Target, large ribosomal subunit protein bL17 from Thermotoga maritima: MRHRVKRHKLGRYGSHRKSLLRNLSREIVEHGSIVTTTAKAKALKTFMDKLVSKAIEAATTDDRARSVHLRRQINAVLGDRRLTNKLVDEIAKNYVGRRGGYVRVLRIGFRRGDAAEMSLVQLVEASSQEG

Starting antibody Fv, with heavy (H:) and light (L:) chains each numbered sequentially: VH: QVQLQESGAGLVKPSETLSLTCGVAGGSISFHPWSWIRQPPGKGLEWIGEILSVAITTYNPSLKSRVTISVDTSKSQFSLKLSSVTAADTAVYYCARAFLGENSPGFLAYWGQGTLVTVSS VL: DIQMTQSPSILSASVGDRVTITCRASQSLRGYLAWYQQKPGKAPTLVIYDGSNRFSGVPSRFSGTESGTEFTLTISSLQPDDFATYYCQQYFIMSWTFGQGTKLEIK

All structures and outcomes below are computed predictions, plausible but untested by experiment.

## Round 1: CDR-H3

H:Phe99Tyr/Pro105Ala is probably disfavored by the calculation, so the starting design stays. Neither aromatic residue at H:99 holds a lasting contact. H:Ala105 trades the proline's packing on target Ile108 for a main-chain hydrogen bond with target Arg107. The pose also shifts, and H:Ser53 loses its hydrogen bond to target Ser33.

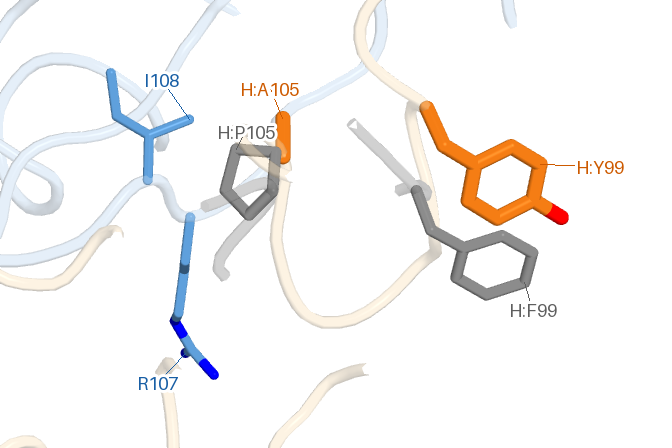
H:Phe99Tyr/Pro105Ala with target Arg107 and Ile108, with old side chains in gray, new ones in orange and target residues in blue. The close-ups each come from a single predicted structure, whose polar contacts are dashed; some don't hold up in repeat predictions, and the text doesn't count them.

## Round 2: CDR-H3 and CDR-L3

The calculation is indifferent to H:Ser104Arg/L:Phe92Tyr, and neither mutation is kept. H:Arg104 only grazes target Arg107, where serine has no stable contact. L:Tyr92 retains the packing and main-chain hydrogen bond with target Phe110, suggesting that its hydroxyl adds little.

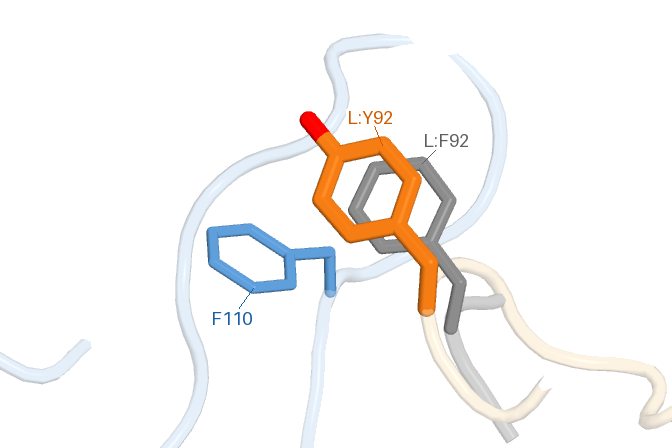
L:Phe92Tyr with target Phe110.

## Round 3: CDR-H3 and CDR-L1

H:Asn103Asp/L:Arg30Lys is strongly disfavored against the starting design and is dropped. Originally H:Asn103 brushes target Arg107 and L:Arg30 brushes target Phe110. The mutant cannot be placed reliably on the target, and such marginal contacts do not explain so large a setback.

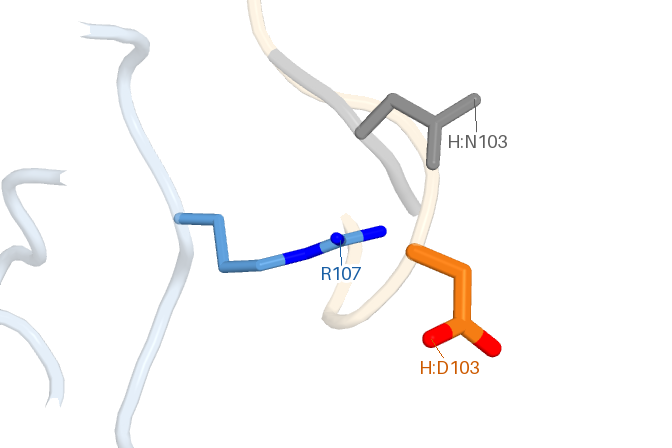
H:Asn103Asp with target Arg107.

## Round 4: CDR-H2 and CDR-H3

H:Leu52Met/Ser53His/Leu100Val/Pro105Trp comes out about level with the starting design, which stands. The large H:Trp105 ring covers target Leu106, Ile108 and Leu120, and H:Met52 also rests on that isoleucine. H:His53 hydrogen-bonds to the backbone of target His31 in place of the bond to target Ser33. The shorter H:Val100, however, largely withdraws from target Leu106, so gains and losses may cancel.

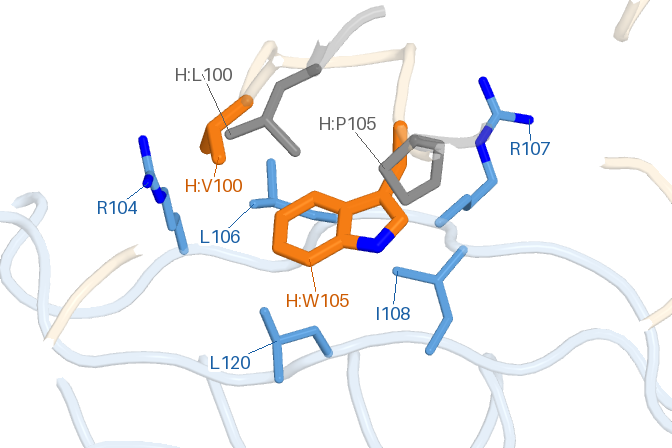
H:Leu100Val/Pro105Trp with target Arg104, Leu106, Ile108 and Leu120.

## Round 5: CDR-H1, CDR-H2 and CDR-L3

The calculation disfavors H:Ser28Asn/Phe31Gln/Ala55His with L:Met94Asp, leaving the starting design in place. No trustworthy pose emerges, so only the old contacts offer clues. H:Ser28 hydrogen-bonds to target Glu125, and H:Phe31 lies against target Val124 and Glu125. Disturbing this patch may be costly, but no mutation can be singled out.

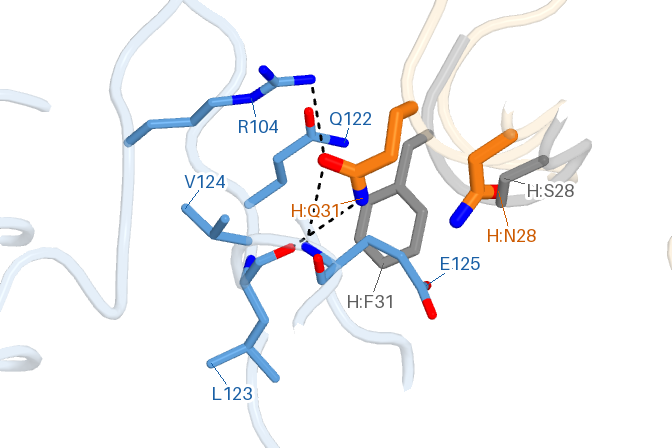
H:Ser28Asn/Phe31Gln with target Arg104, Val124 and Glu125.

## Round 6: Both CDR3 loops

H:Asn103Asp/Pro105Ile with L:Phe92Tyr/Ile93Ser is favored by the calculation and becomes the best design so far. H:Asp103 and H:Ile105 both form main-chain hydrogen bonds with target Arg107, and the isoleucine contacts target Leu106 as well as Ile108. Unlike proline, it has a backbone NH to offer a strand, although round 1 suggests that removing proline is not enough.

L:Ser93 gives up packing on target Phe110 and Arg112, and the salt bridge from L:Asp1 to that arginine disappears, while L:Met94 settles against target Gly109 and Arg111. The gain belongs to the whole set. Since H:Asp103 is tolerated here, round 3 may reflect L:Arg30Lys or the different loop context.

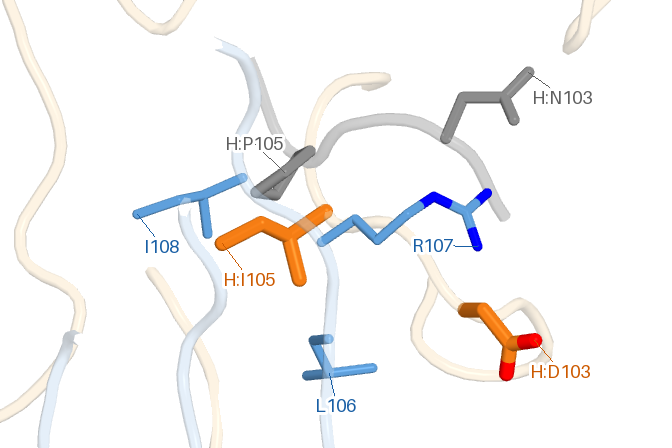
H:Asn103Asp/Pro105Ile with target Leu106, Arg107 and Ile108.

## Round 7: Charges in CDR-H3

The calculation favors H:Leu100Glu/Glu102Asn over the round 6 design, and both mutations carry forward. H:Glu100 exchanges hydrophobic contact with target Leu106 for a salt bridge to target Arg104. H:Asn102 just reaches target Arg107, replacing a glutamate with no steady partner. In effect the loop's negative charge moves to where an arginine can pair with it, which plausibly explains the gain.

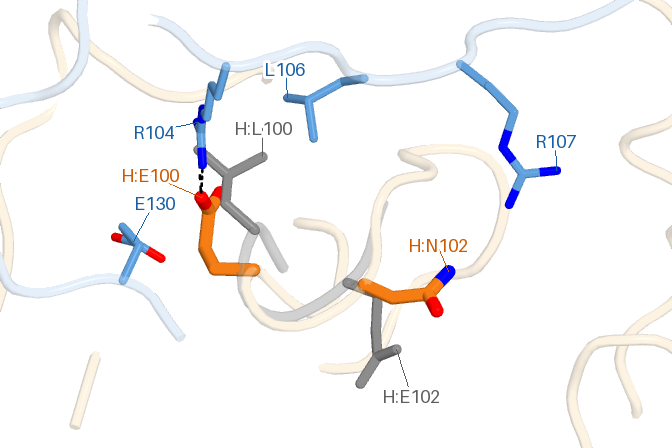
H:Leu100Glu/Glu102Asn with target Arg104, Leu106 and Arg107.

## Round 8: CDR-L3

L:Ser93Glu/Met94Thr is disfavored, so the round 7 design remains. L:Glu93 gains contact with target Arg112 and a hydrogen bond to the backbone of target Gly113. L:Met94 spans target Ile108 through Arg111 and Met118, whereas threonine keeps only the isoleucine contact and the main-chain bond to target Phe110. A short, branched side chain probably covers this surface less well.

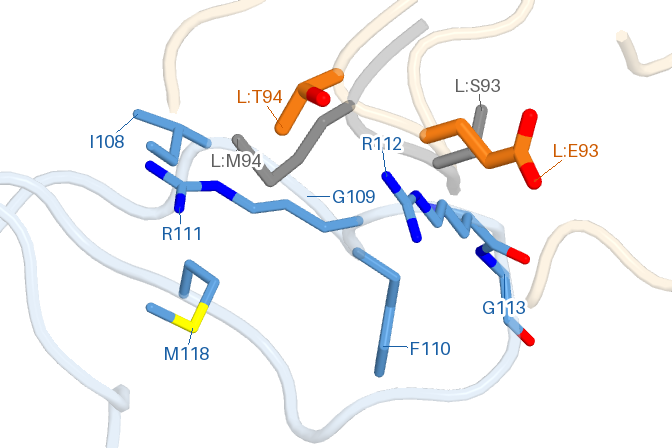
L:Ser93Glu/Met94Thr with target Ile108 through Gly113 and Met118.

## Round 9: CDR-H1 and CDR-H3

H:Ser28Arg/Asn102Gln is disfavored by the calculation and set aside. H:Arg28 turns the hydrogen bond with target Glu125 into a salt bridge and reaches target Gln129, while H:Gln102 makes little contact. Meanwhile H:Phe31 loses its hold on target Arg104, Val124 and Glu125. The new charge pair may come at the expense of these neighboring interactions.

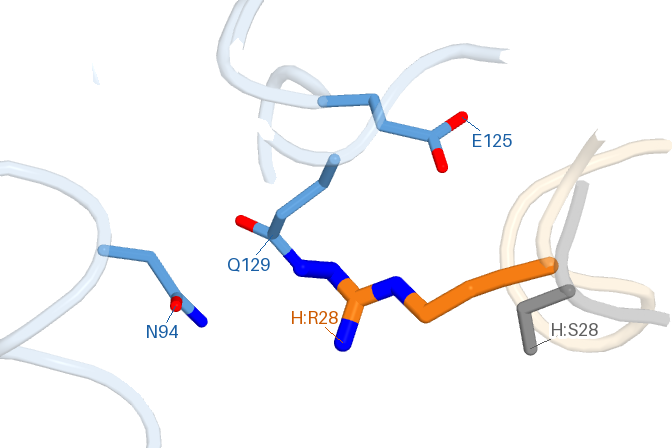
H:Ser28Arg with target Asn94, Glu125 and Gln129, the old binder overlaid on the new pose.

## Round 10: Position L:92

Reverting with L:Tyr92Phe makes no appreciable difference to the calculation, and tyrosine stays. Both residues lie against target Phe110 and share a main-chain hydrogen bond with it, and phenylalanine also meets target Asp114. This single mutation indicates that the hydroxyl is dispensable.

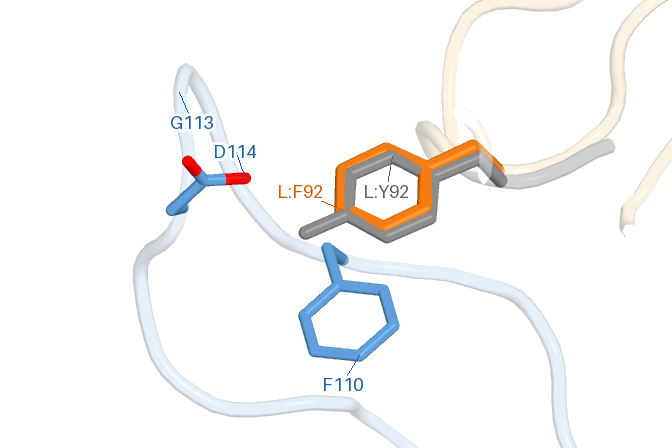
L:Tyr92Phe with target Phe110, Gly113 and Asp114.

## Round 11: Position L:32

L:Tyr32Trp is favored over the round 7 design and is kept. Tyrosine contacts target Phe110 and hydrogen-bonds to target Glu117, whereas the larger indole lies along target Arg107, Ile108, Gly109 and Phe110. H:Ser104 also closes onto target Arg107. The broader coverage may outweigh losing both the tyrosine's hydrogen bond and the main-chain bond between L:Met94 and target Phe110.

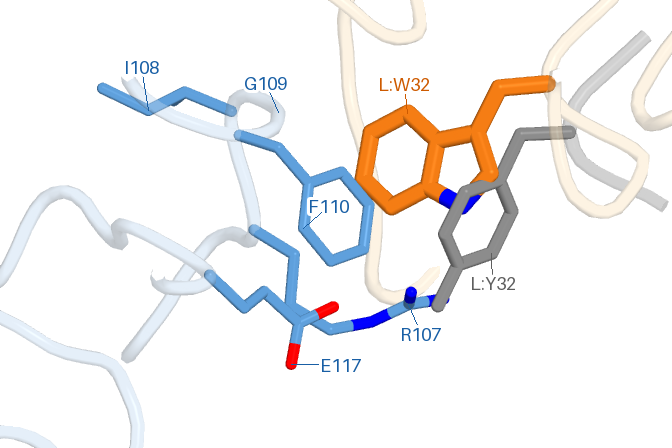
L:Tyr32Trp with target Arg107 through Phe110 and Glu117.

## Round 12: Both CDR1 loops and CDR-H3

Against the new best design so far, the calculation disfavors H:Ser28Asn/His32Tyr/Ile105Val with L:Trp32Leu, and the set is discarded. H:Val105 preserves the isoleucine's contacts, and H:Tyr32 remains peripheral. H:Asn28 loses the hydrogen bond to target Glu125, and L:Leu32 makes no lasting contact with the target. These losses are the likelier causes, though neither is isolated.

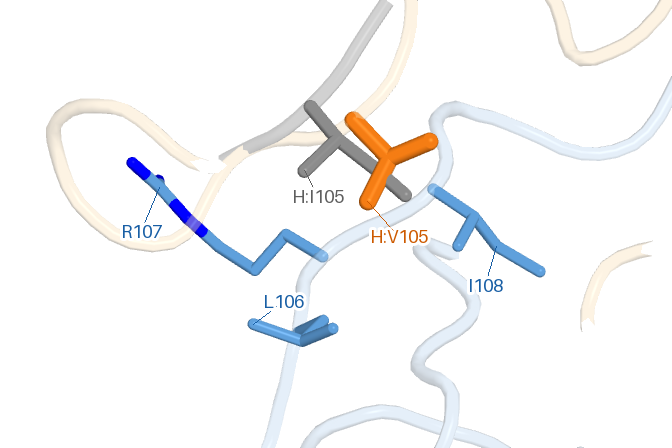
H:Ile105Val with target Leu106, Arg107 and Ile108.

## Round 13: Both CDR3 loops

H:Ser104Lys/Ile105Ala with L:Tyr92Phe/Met94Ser is neither favored nor disfavored, and is not adopted. H:Lys104 puts a positive charge beside target Arg107. H:Ala105 keeps its main-chain bond but leaves target Ile108, and L:Ser94 loses the methionine's packing. New contacts elsewhere, including a salt bridge from H:Arg97 to target Glu130, may compensate.

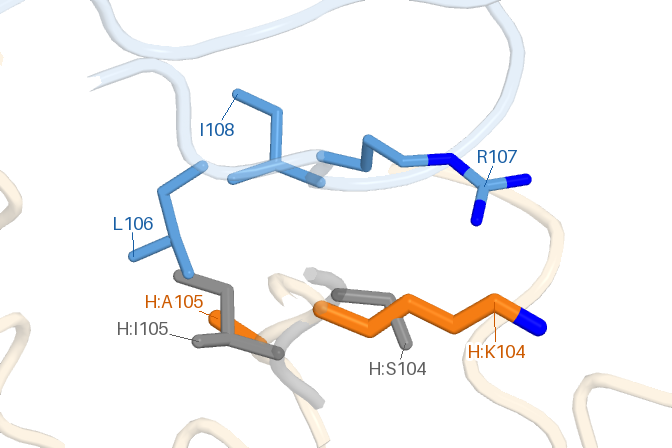
H:Ser104Lys/Ile105Ala with target Leu106, Arg107 and Ile108.

## Round 14: Both CDR1 loops

With H:Phe31Tyr/L:Trp32Leu the calculation is essentially unchanged, so the round 11 design stands. H:Tyr31 reproduces the phenylalanine's contacts with target Arg104, Val124 and Glu125, while L:Leu32 merely skims target Phe110. The contacts do not clearly explain why losing the indole costs so little, although H:Leu52 and H:Glu100 gain packing on target Leu120 and Leu106, respectively. Coverage alone is thus an incomplete account of round 11.

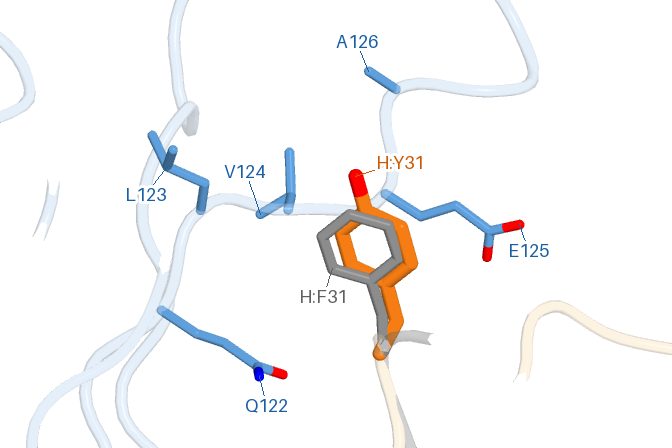
H:Phe31Tyr with target Gln122 through Ala126.

## The resulting design

The best design overall comes from round 11, and the calculation strongly favors it over the start. It carries H:Leu100Glu/Glu102Asn/Asn103Asp/Pro105Ile and L:Tyr32Trp/Phe92Tyr/Ile93Ser, and its interface is predicted with confidence.

Final sequence: VH: QVQLQESGAGLVKPSETLSLTCGVAGGSISFHPWSWIRQPPGKGLEWIGEILSVAITTYNPSLKSRVTISVDTSKSQFSLKLSSVTAADTAVYYCARAFEGNDSIGFLAYWGQGTLVTVSS VL: DIQMTQSPSILSASVGDRVTITCRASQSLRGWLAWYQQKPGKAPTLVIYDGSNRFSGVPSRFSGTESGTEFTLTISSLQPDDFATYYCQQYYSMSWTFGQGTKLEIK

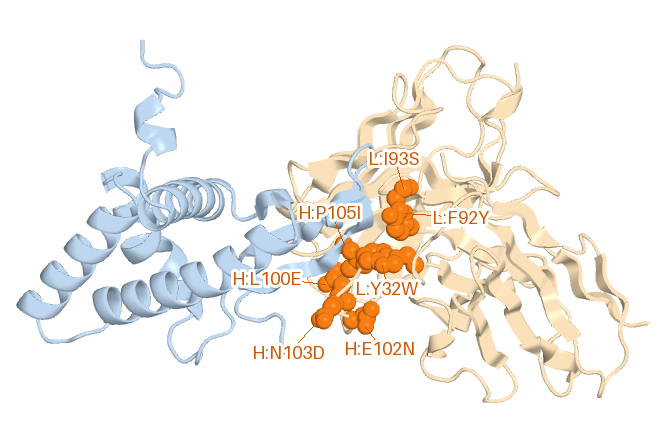
The whole final complex, with the target pale blue, the binder pale orange and side chains that differ from the start as orange spheres.

## What the target wants

The predictions favor a binder that engages the target strand from Arg104 to Arg111 through both backbone and side chains. H:103 and H:105 bond to the main chain of target Arg107, which suggests avoiding proline at H:105. Isoleucine there also covers target Leu106 and Ile108, though alanine is tolerated in one combination. Glutamate at H:100, introduced alongside a neutral H:102, pairs with target Arg104.

In the light chain, either phenylalanine or tyrosine at L:92 suits target Phe110. Tryptophan is favored over tyrosine at L:32, the only gain traced to a single mutation, although leucine holds level in one context. Methionine is the best-supported choice at L:94, reaching target Ile108, Arg111 and Met118. Beyond this strand, an aromatic H:31 and a small, polar H:Ser28 meet the patch around target Glu125, and the unvaried H:Ile56 covers target Ser33 through Val35.

The predictions advise caution about enlarging H:Ser28, putting aspartate or threonine at L:94, or changing L:Arg30 to lysine. Each appears only in disfavored designs, though always alongside other mutations. Added positive charge at H:104, beside target Arg107, shows no predicted benefit in the combinations tried.